Mutating a minibinder against a NUDIX hydrolase

The target is a NUDIX hydrolase from Tunicatimonas: MNPTPERIHAQFGNQVRVRVCAICFSGDDLLLIAHRGLTEEGYFIAPPGGGIEFGESAEEALYREVEEETGLQIDKPQFLFVHEFIGPPLHAIELFFSADIRGGTLKVGTDPEMEDSGQIIERVQFMSPQEIYAEQKGQFHQIIRHCNHPKELLSLRGYFKFDNKTRN

We start from this binder: NKKEIKSMIDKLLMIMAYLYNYLEQLLKEENSGDDSKNSYFSKFSGNKSPSEQIKEVKRRLKRIEKIIFFLRRRLKEEEKQ

Every structure and effect here is a computer prediction, and none has been checked by experiment.

1. Our first mutant is L13I, in the binder's first helix, where leucine rests against the target's F12, R17 and P89. The predicted effect is negative, so the starting sequence remains our working design. The mutant cannot be placed on the target with confidence. Isoleucine is just as greasy but branches nearer the backbone, so shape probably matters here.

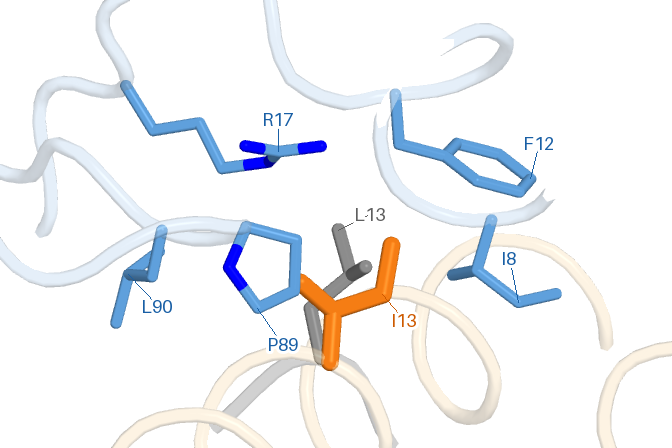
L13I beside target F12, R17 and P89, with the old side chain gray, the new one orange and target residues blue, as in all close-ups. Throughout, dashed lines are the polar contacts of just the one model drawn; the text goes by what most predictions agree on, which may be fewer bonds.

2. Next come E56K and R59K, in the second helix. E56 touches target T39 and E40, hydrogen-bonding to E40's backbone despite their like charges, while R59 forms a salt bridge with E40. The pair is predicted to be neutral, and we leave it. K56 only grazes E40 and K59 has no lasting partner, so the bridge seems dispensable.

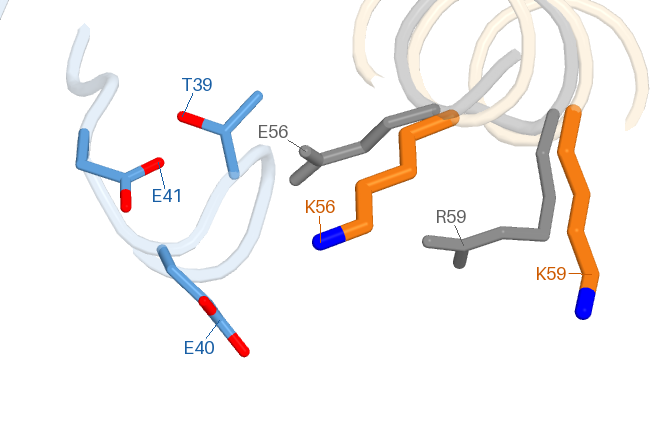
E56K and R59K with target T39, E40 and E41.

3. Now take Y18G with K58L. The first-helix tyrosine lies against target F44, F85, Q139 and H141 and hydrogen-bonds to the Q142 backbone; K58, on the second helix, touches target N2. This mutant is predicted to diminish binding and is dropped. No reliable complex emerges. Stripping a ring from aromatic surroundings is the likelier cause, though neither mutation is tested alone.

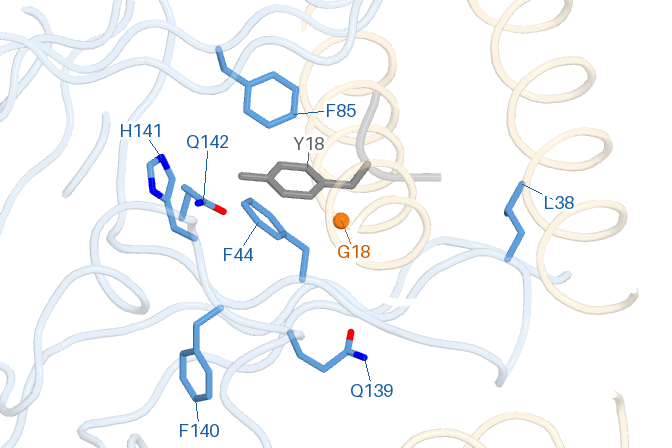
Y18G among target F44, F85, Q139 and H141.

4. M8Q and R63K alter one residue on each helix: M8 brushes target M114, and R63 brushes S117 and G118. The prediction hardly moves, and the working design stands. Q8 settles against target I120 while K63 finds no regular partner. Presumably the old contacts are too light to miss.

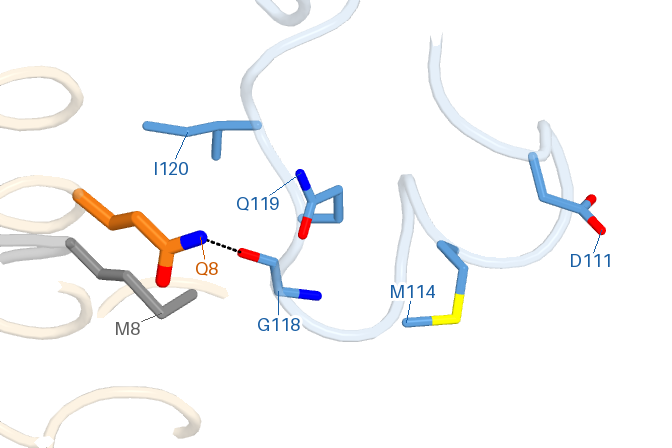
M8Q near target M114 and I120.

5. E56Q removes the binder's negative charge next to target T39 and E40. We see no predicted change and pass over it. Glutamine makes no consistent contact, so any relief from repulsion may be offset by the lost backbone hydrogen bond, or the position may simply matter little.

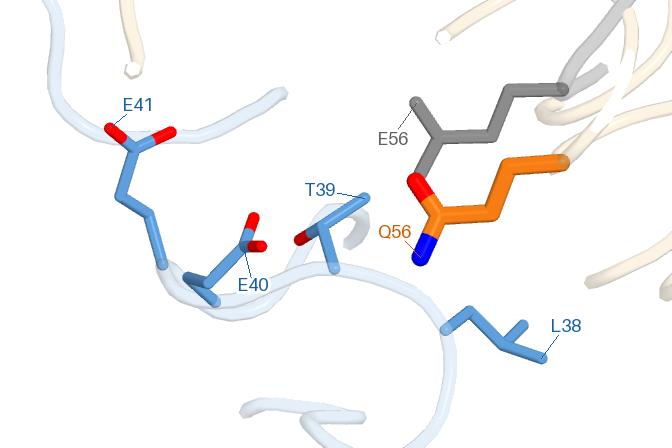
E56Q next to target T39 and E40.

6. With I15V and R60E, we change an isoleucine lying on target H35 and F44 and an arginine lying on G37 and T39. There is neither a predicted gain nor a loss, so neither is kept. V15 retains only H35, and E60 meets target L38. This patch apparently tolerates some rearrangement.

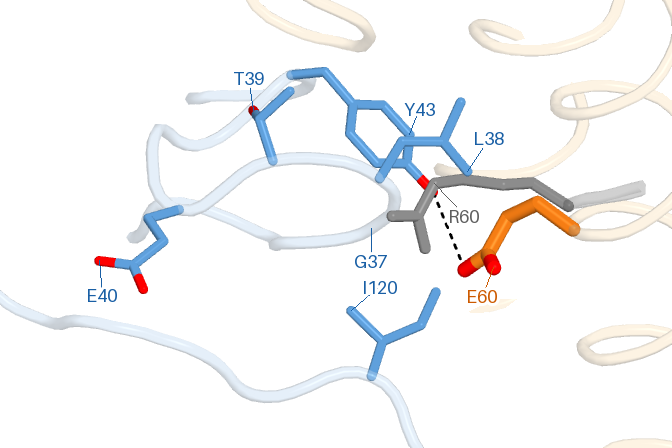
R60E alongside target G37, L38 and T39.

7. E65D shortens a second-helix side chain that touches target P3 and I8. It is predicted to be neutral and goes no further. Aspartate keeps P3, gives up I8 and forms a salt bridge with target R7, perhaps an even trade.

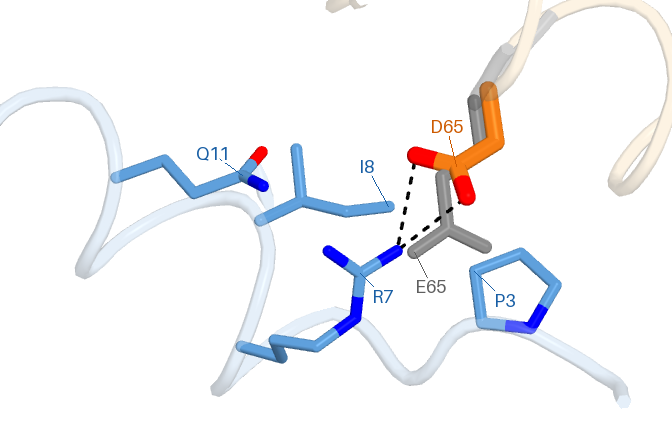
E65D with target P3, R7 and I8.

8. Consider L12G with R72Q. L12, in the first helix, leans on target I120, and R72, late in the second, on Q11 and F12. Together they are predicted to boost binding, and this becomes the working design. G12 scarcely reaches I120, Q72 keeps F12, and binder K11 picks up target H35. Less bulk might let the helix settle differently, but the contacts offer no clear explanation, and we cannot credit either mutation separately.

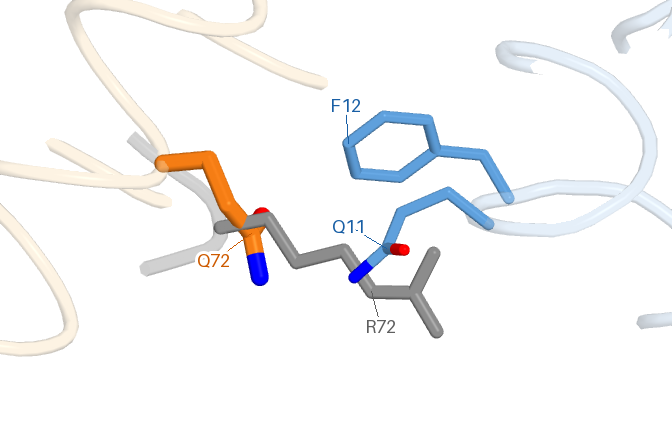
R72Q beside target Q11 and F12.

9. On that background we try K11E and I64L. K11 forms a salt bridge with target E69 and hydrogen-bonds to H35 and the G49 backbone, although it sits near the like-charged R19. I64 just skims target G37. The result is a predicted loss, and we discard it. The binder's placement becomes uncertain, plausibly because glutamate would repel E69, though I64L may contribute.

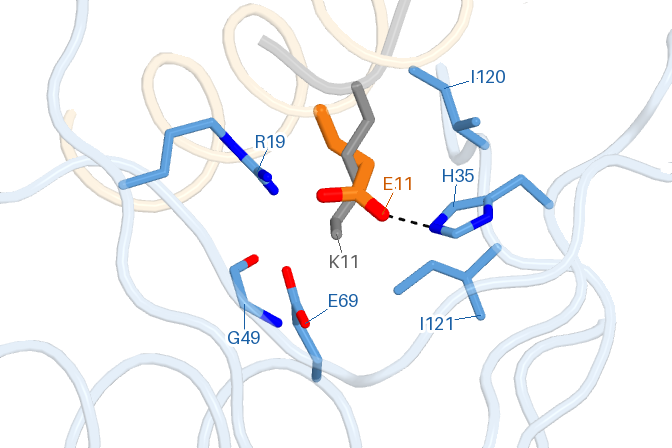
K11E amid target R19, H35, G49 and E69.

10. D10N replaces the first-helix aspartate that forms a salt bridge with target R19. It is expected to hurt badly, so the aspartate stays. The model gives no trustworthy binding position. Since asparagine is nearly the same size but uncharged, we infer that the charge pairing is an anchor.

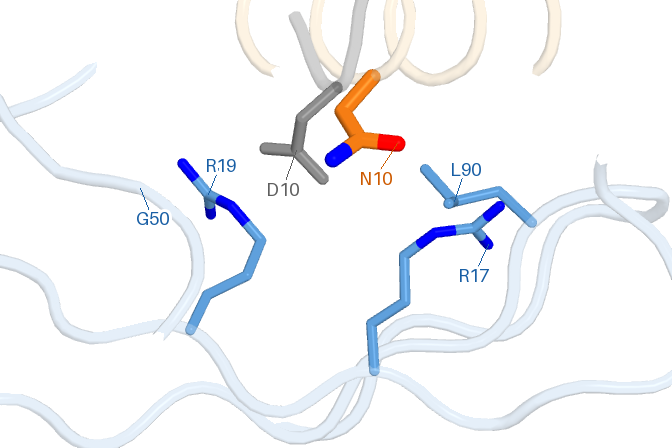
D10N facing target R19.

11. Here are E24R and E65M. E24 grazes target N164, while E65 now bridges to R7 and touches I8. The predicted effect is negligible, and the working design is unchanged. R24 remains marginal, and M65 spreads over target P3, T4, P5 and I8. That nonpolar contact may merely replace the salt bridge.

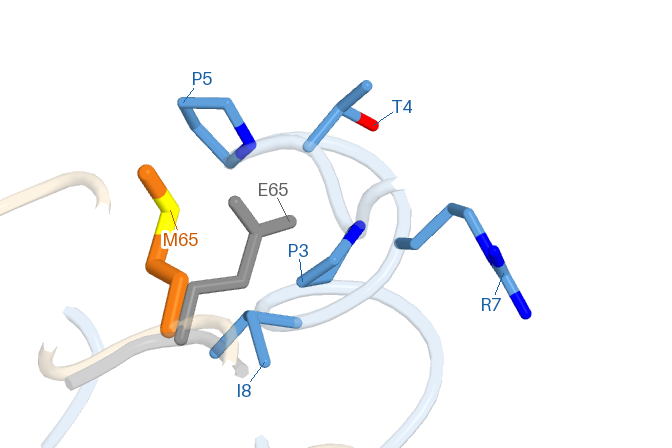
E65M against target P3, T4, P5, R7 and I8.

12. K3S and N21V both fall in the first helix. K3 touches target E53 and the like-charged R64; N21 touches F162 and hydrogen-bonds to N164. The pair is predicted to be beneficial, and we carry both forward. S3 hydrogen-bonds to target E53, R64 and E68, while V21 lies against F162 and N164. Serine probably eases repulsion and valine may suit the aromatic ring, but their shares are unknown.

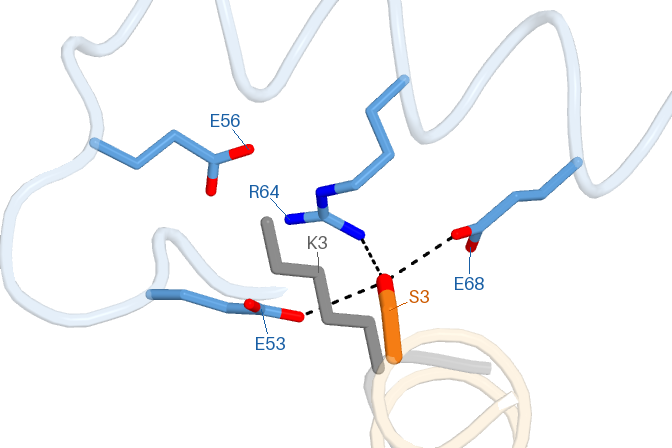
K3S with target E53, R64 and E68.

13. K11G removes the lysine linked to target H35, G49 and E69, and F70Y adds a hydroxyl to a second-helix ring resting on target M114. The predicted effect is negative; we keep neither. G11 only skims target I120, and Y70 has no stable contact. Losing the lysine's network could explain this, as could losing the packing on M114.

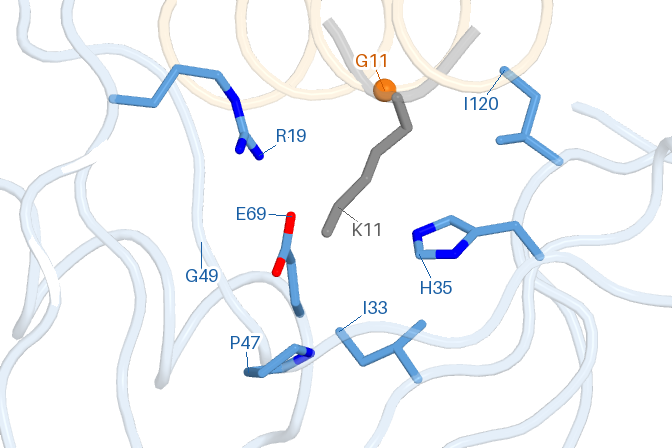
K11G near target H35, G49, E69 and I120.

14. R60F and R63E replace two second-helix arginines, the first lying on target T39 and E40, the second hydrogen-bonded to the S117 backbone. Predicted binding stays about level, so we move on without them. F60 finds target G37 and Y43, and E63 finds L38. Neither arginine appears essential.

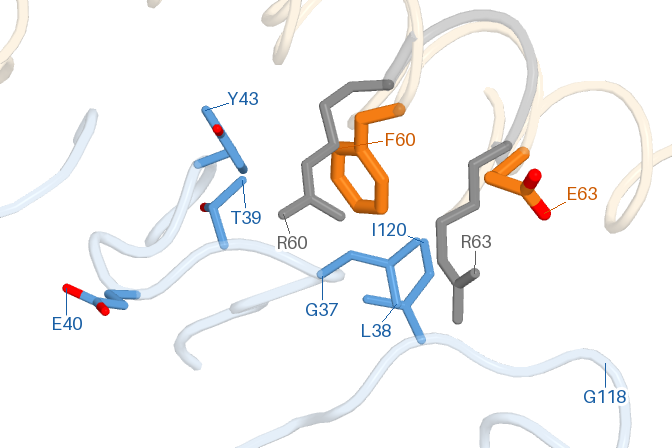
R60F and R63E by target G37, L38, T39, E40 and Y43.

15. R63K, now alone, keeps the positive charge at the position touching target S117. It too is predicted to be neutral and is set aside. Lysine holds no persistent contact, again suggesting that this hydrogen bond adds little.

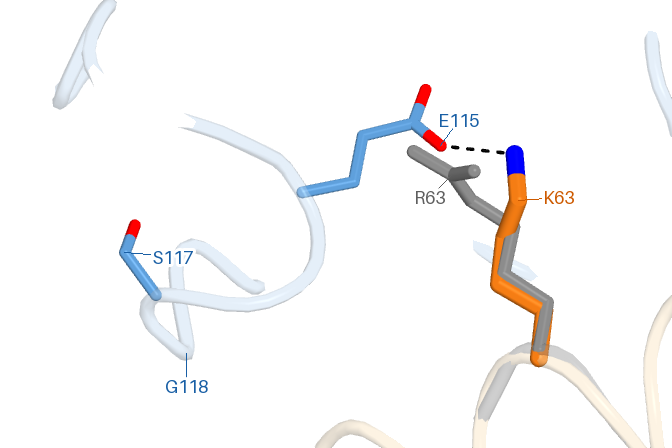
R63K near target S117 and G118.

16. A17G deletes a first-helix methyl group that sits against target F85 and L90. The predicted gain is large, and we adopt the mutant as our working design. G17 only lightly touches target F85, G87 and L90, while binder Y18 gains target F162, and binder Q25 and S39 reach N164. Glycine usually costs helix stability, but here it may let the helix nestle closer and engage the target's C-terminal tail.

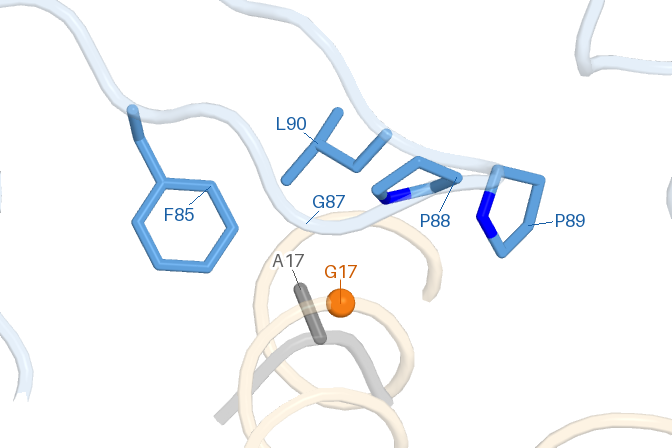
A17G opposite target F85, G87 and L90.

17. We pair M8Q with K11N. M8 now rests on target I121, and K11 still links H35, G49 and E69. The combination is predicted to be deleterious and is not kept. Q8 makes only glancing contacts. N11 touches target H35 and I120 and hydrogen-bonds to E69, but lacks the salt bridge and the bond to G49. As M8Q was tolerated in an earlier pair, suspicion falls on the lysine's loss, without proof.

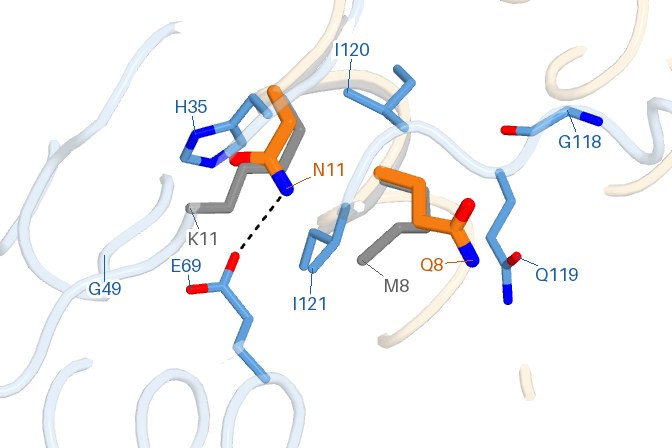
K11N and M8Q with target H35, G49, E69, I120 and I121.

The best design overall is mutant 16, which carries K3S, L12G, A17G, N21V and R72Q. It is predicted to bind far better than the start, with a confidently modelled interface.

Its sequence is: NKSEIKSMIDKGLMIMGYLYVYLEQLLKEENSGDDSKNSYFSKFSGNKSPSEQIKEVKRRLKRIEKIIFFLQRRLKEEEKQ

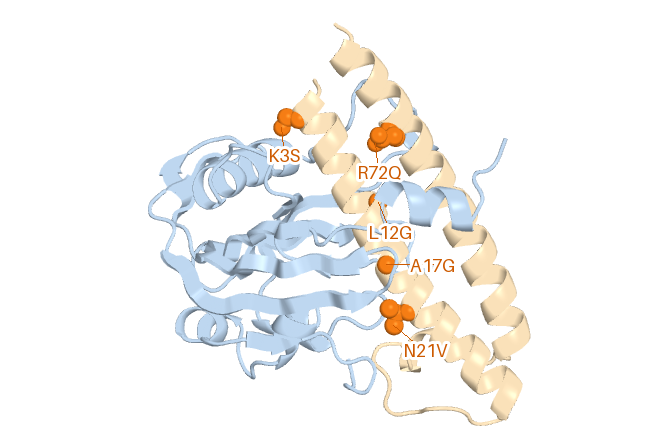
The whole final complex, with the target pale blue, the binder pale orange and side chains that differ from the start as orange spheres.

So what does this target want? The predictions favor a binder anchored by its first helix: a negative charge at position 10 for target R19, leucine at 13 against F12 and R17, and glycine at 17 opposite F85 and L90. From paired mutations, they also favor a long, positive side chain at 11 for target E69, H35 and G49, and an aromatic ring at 18 against F44 and F85. S3 with V21, and G12 with Q72, are supported only as pairs.

The predictions argue against neutralizing D10, moving the branch at 13 or restoring the methyl at 17, and probably against shortening K11, reversing its charge or removing Y18's ring. On the binder's second helix, positions 56, 59, 60, 63 and 65 accept the substitutions tried with little predicted effect, so an extra contact there need not make a better design.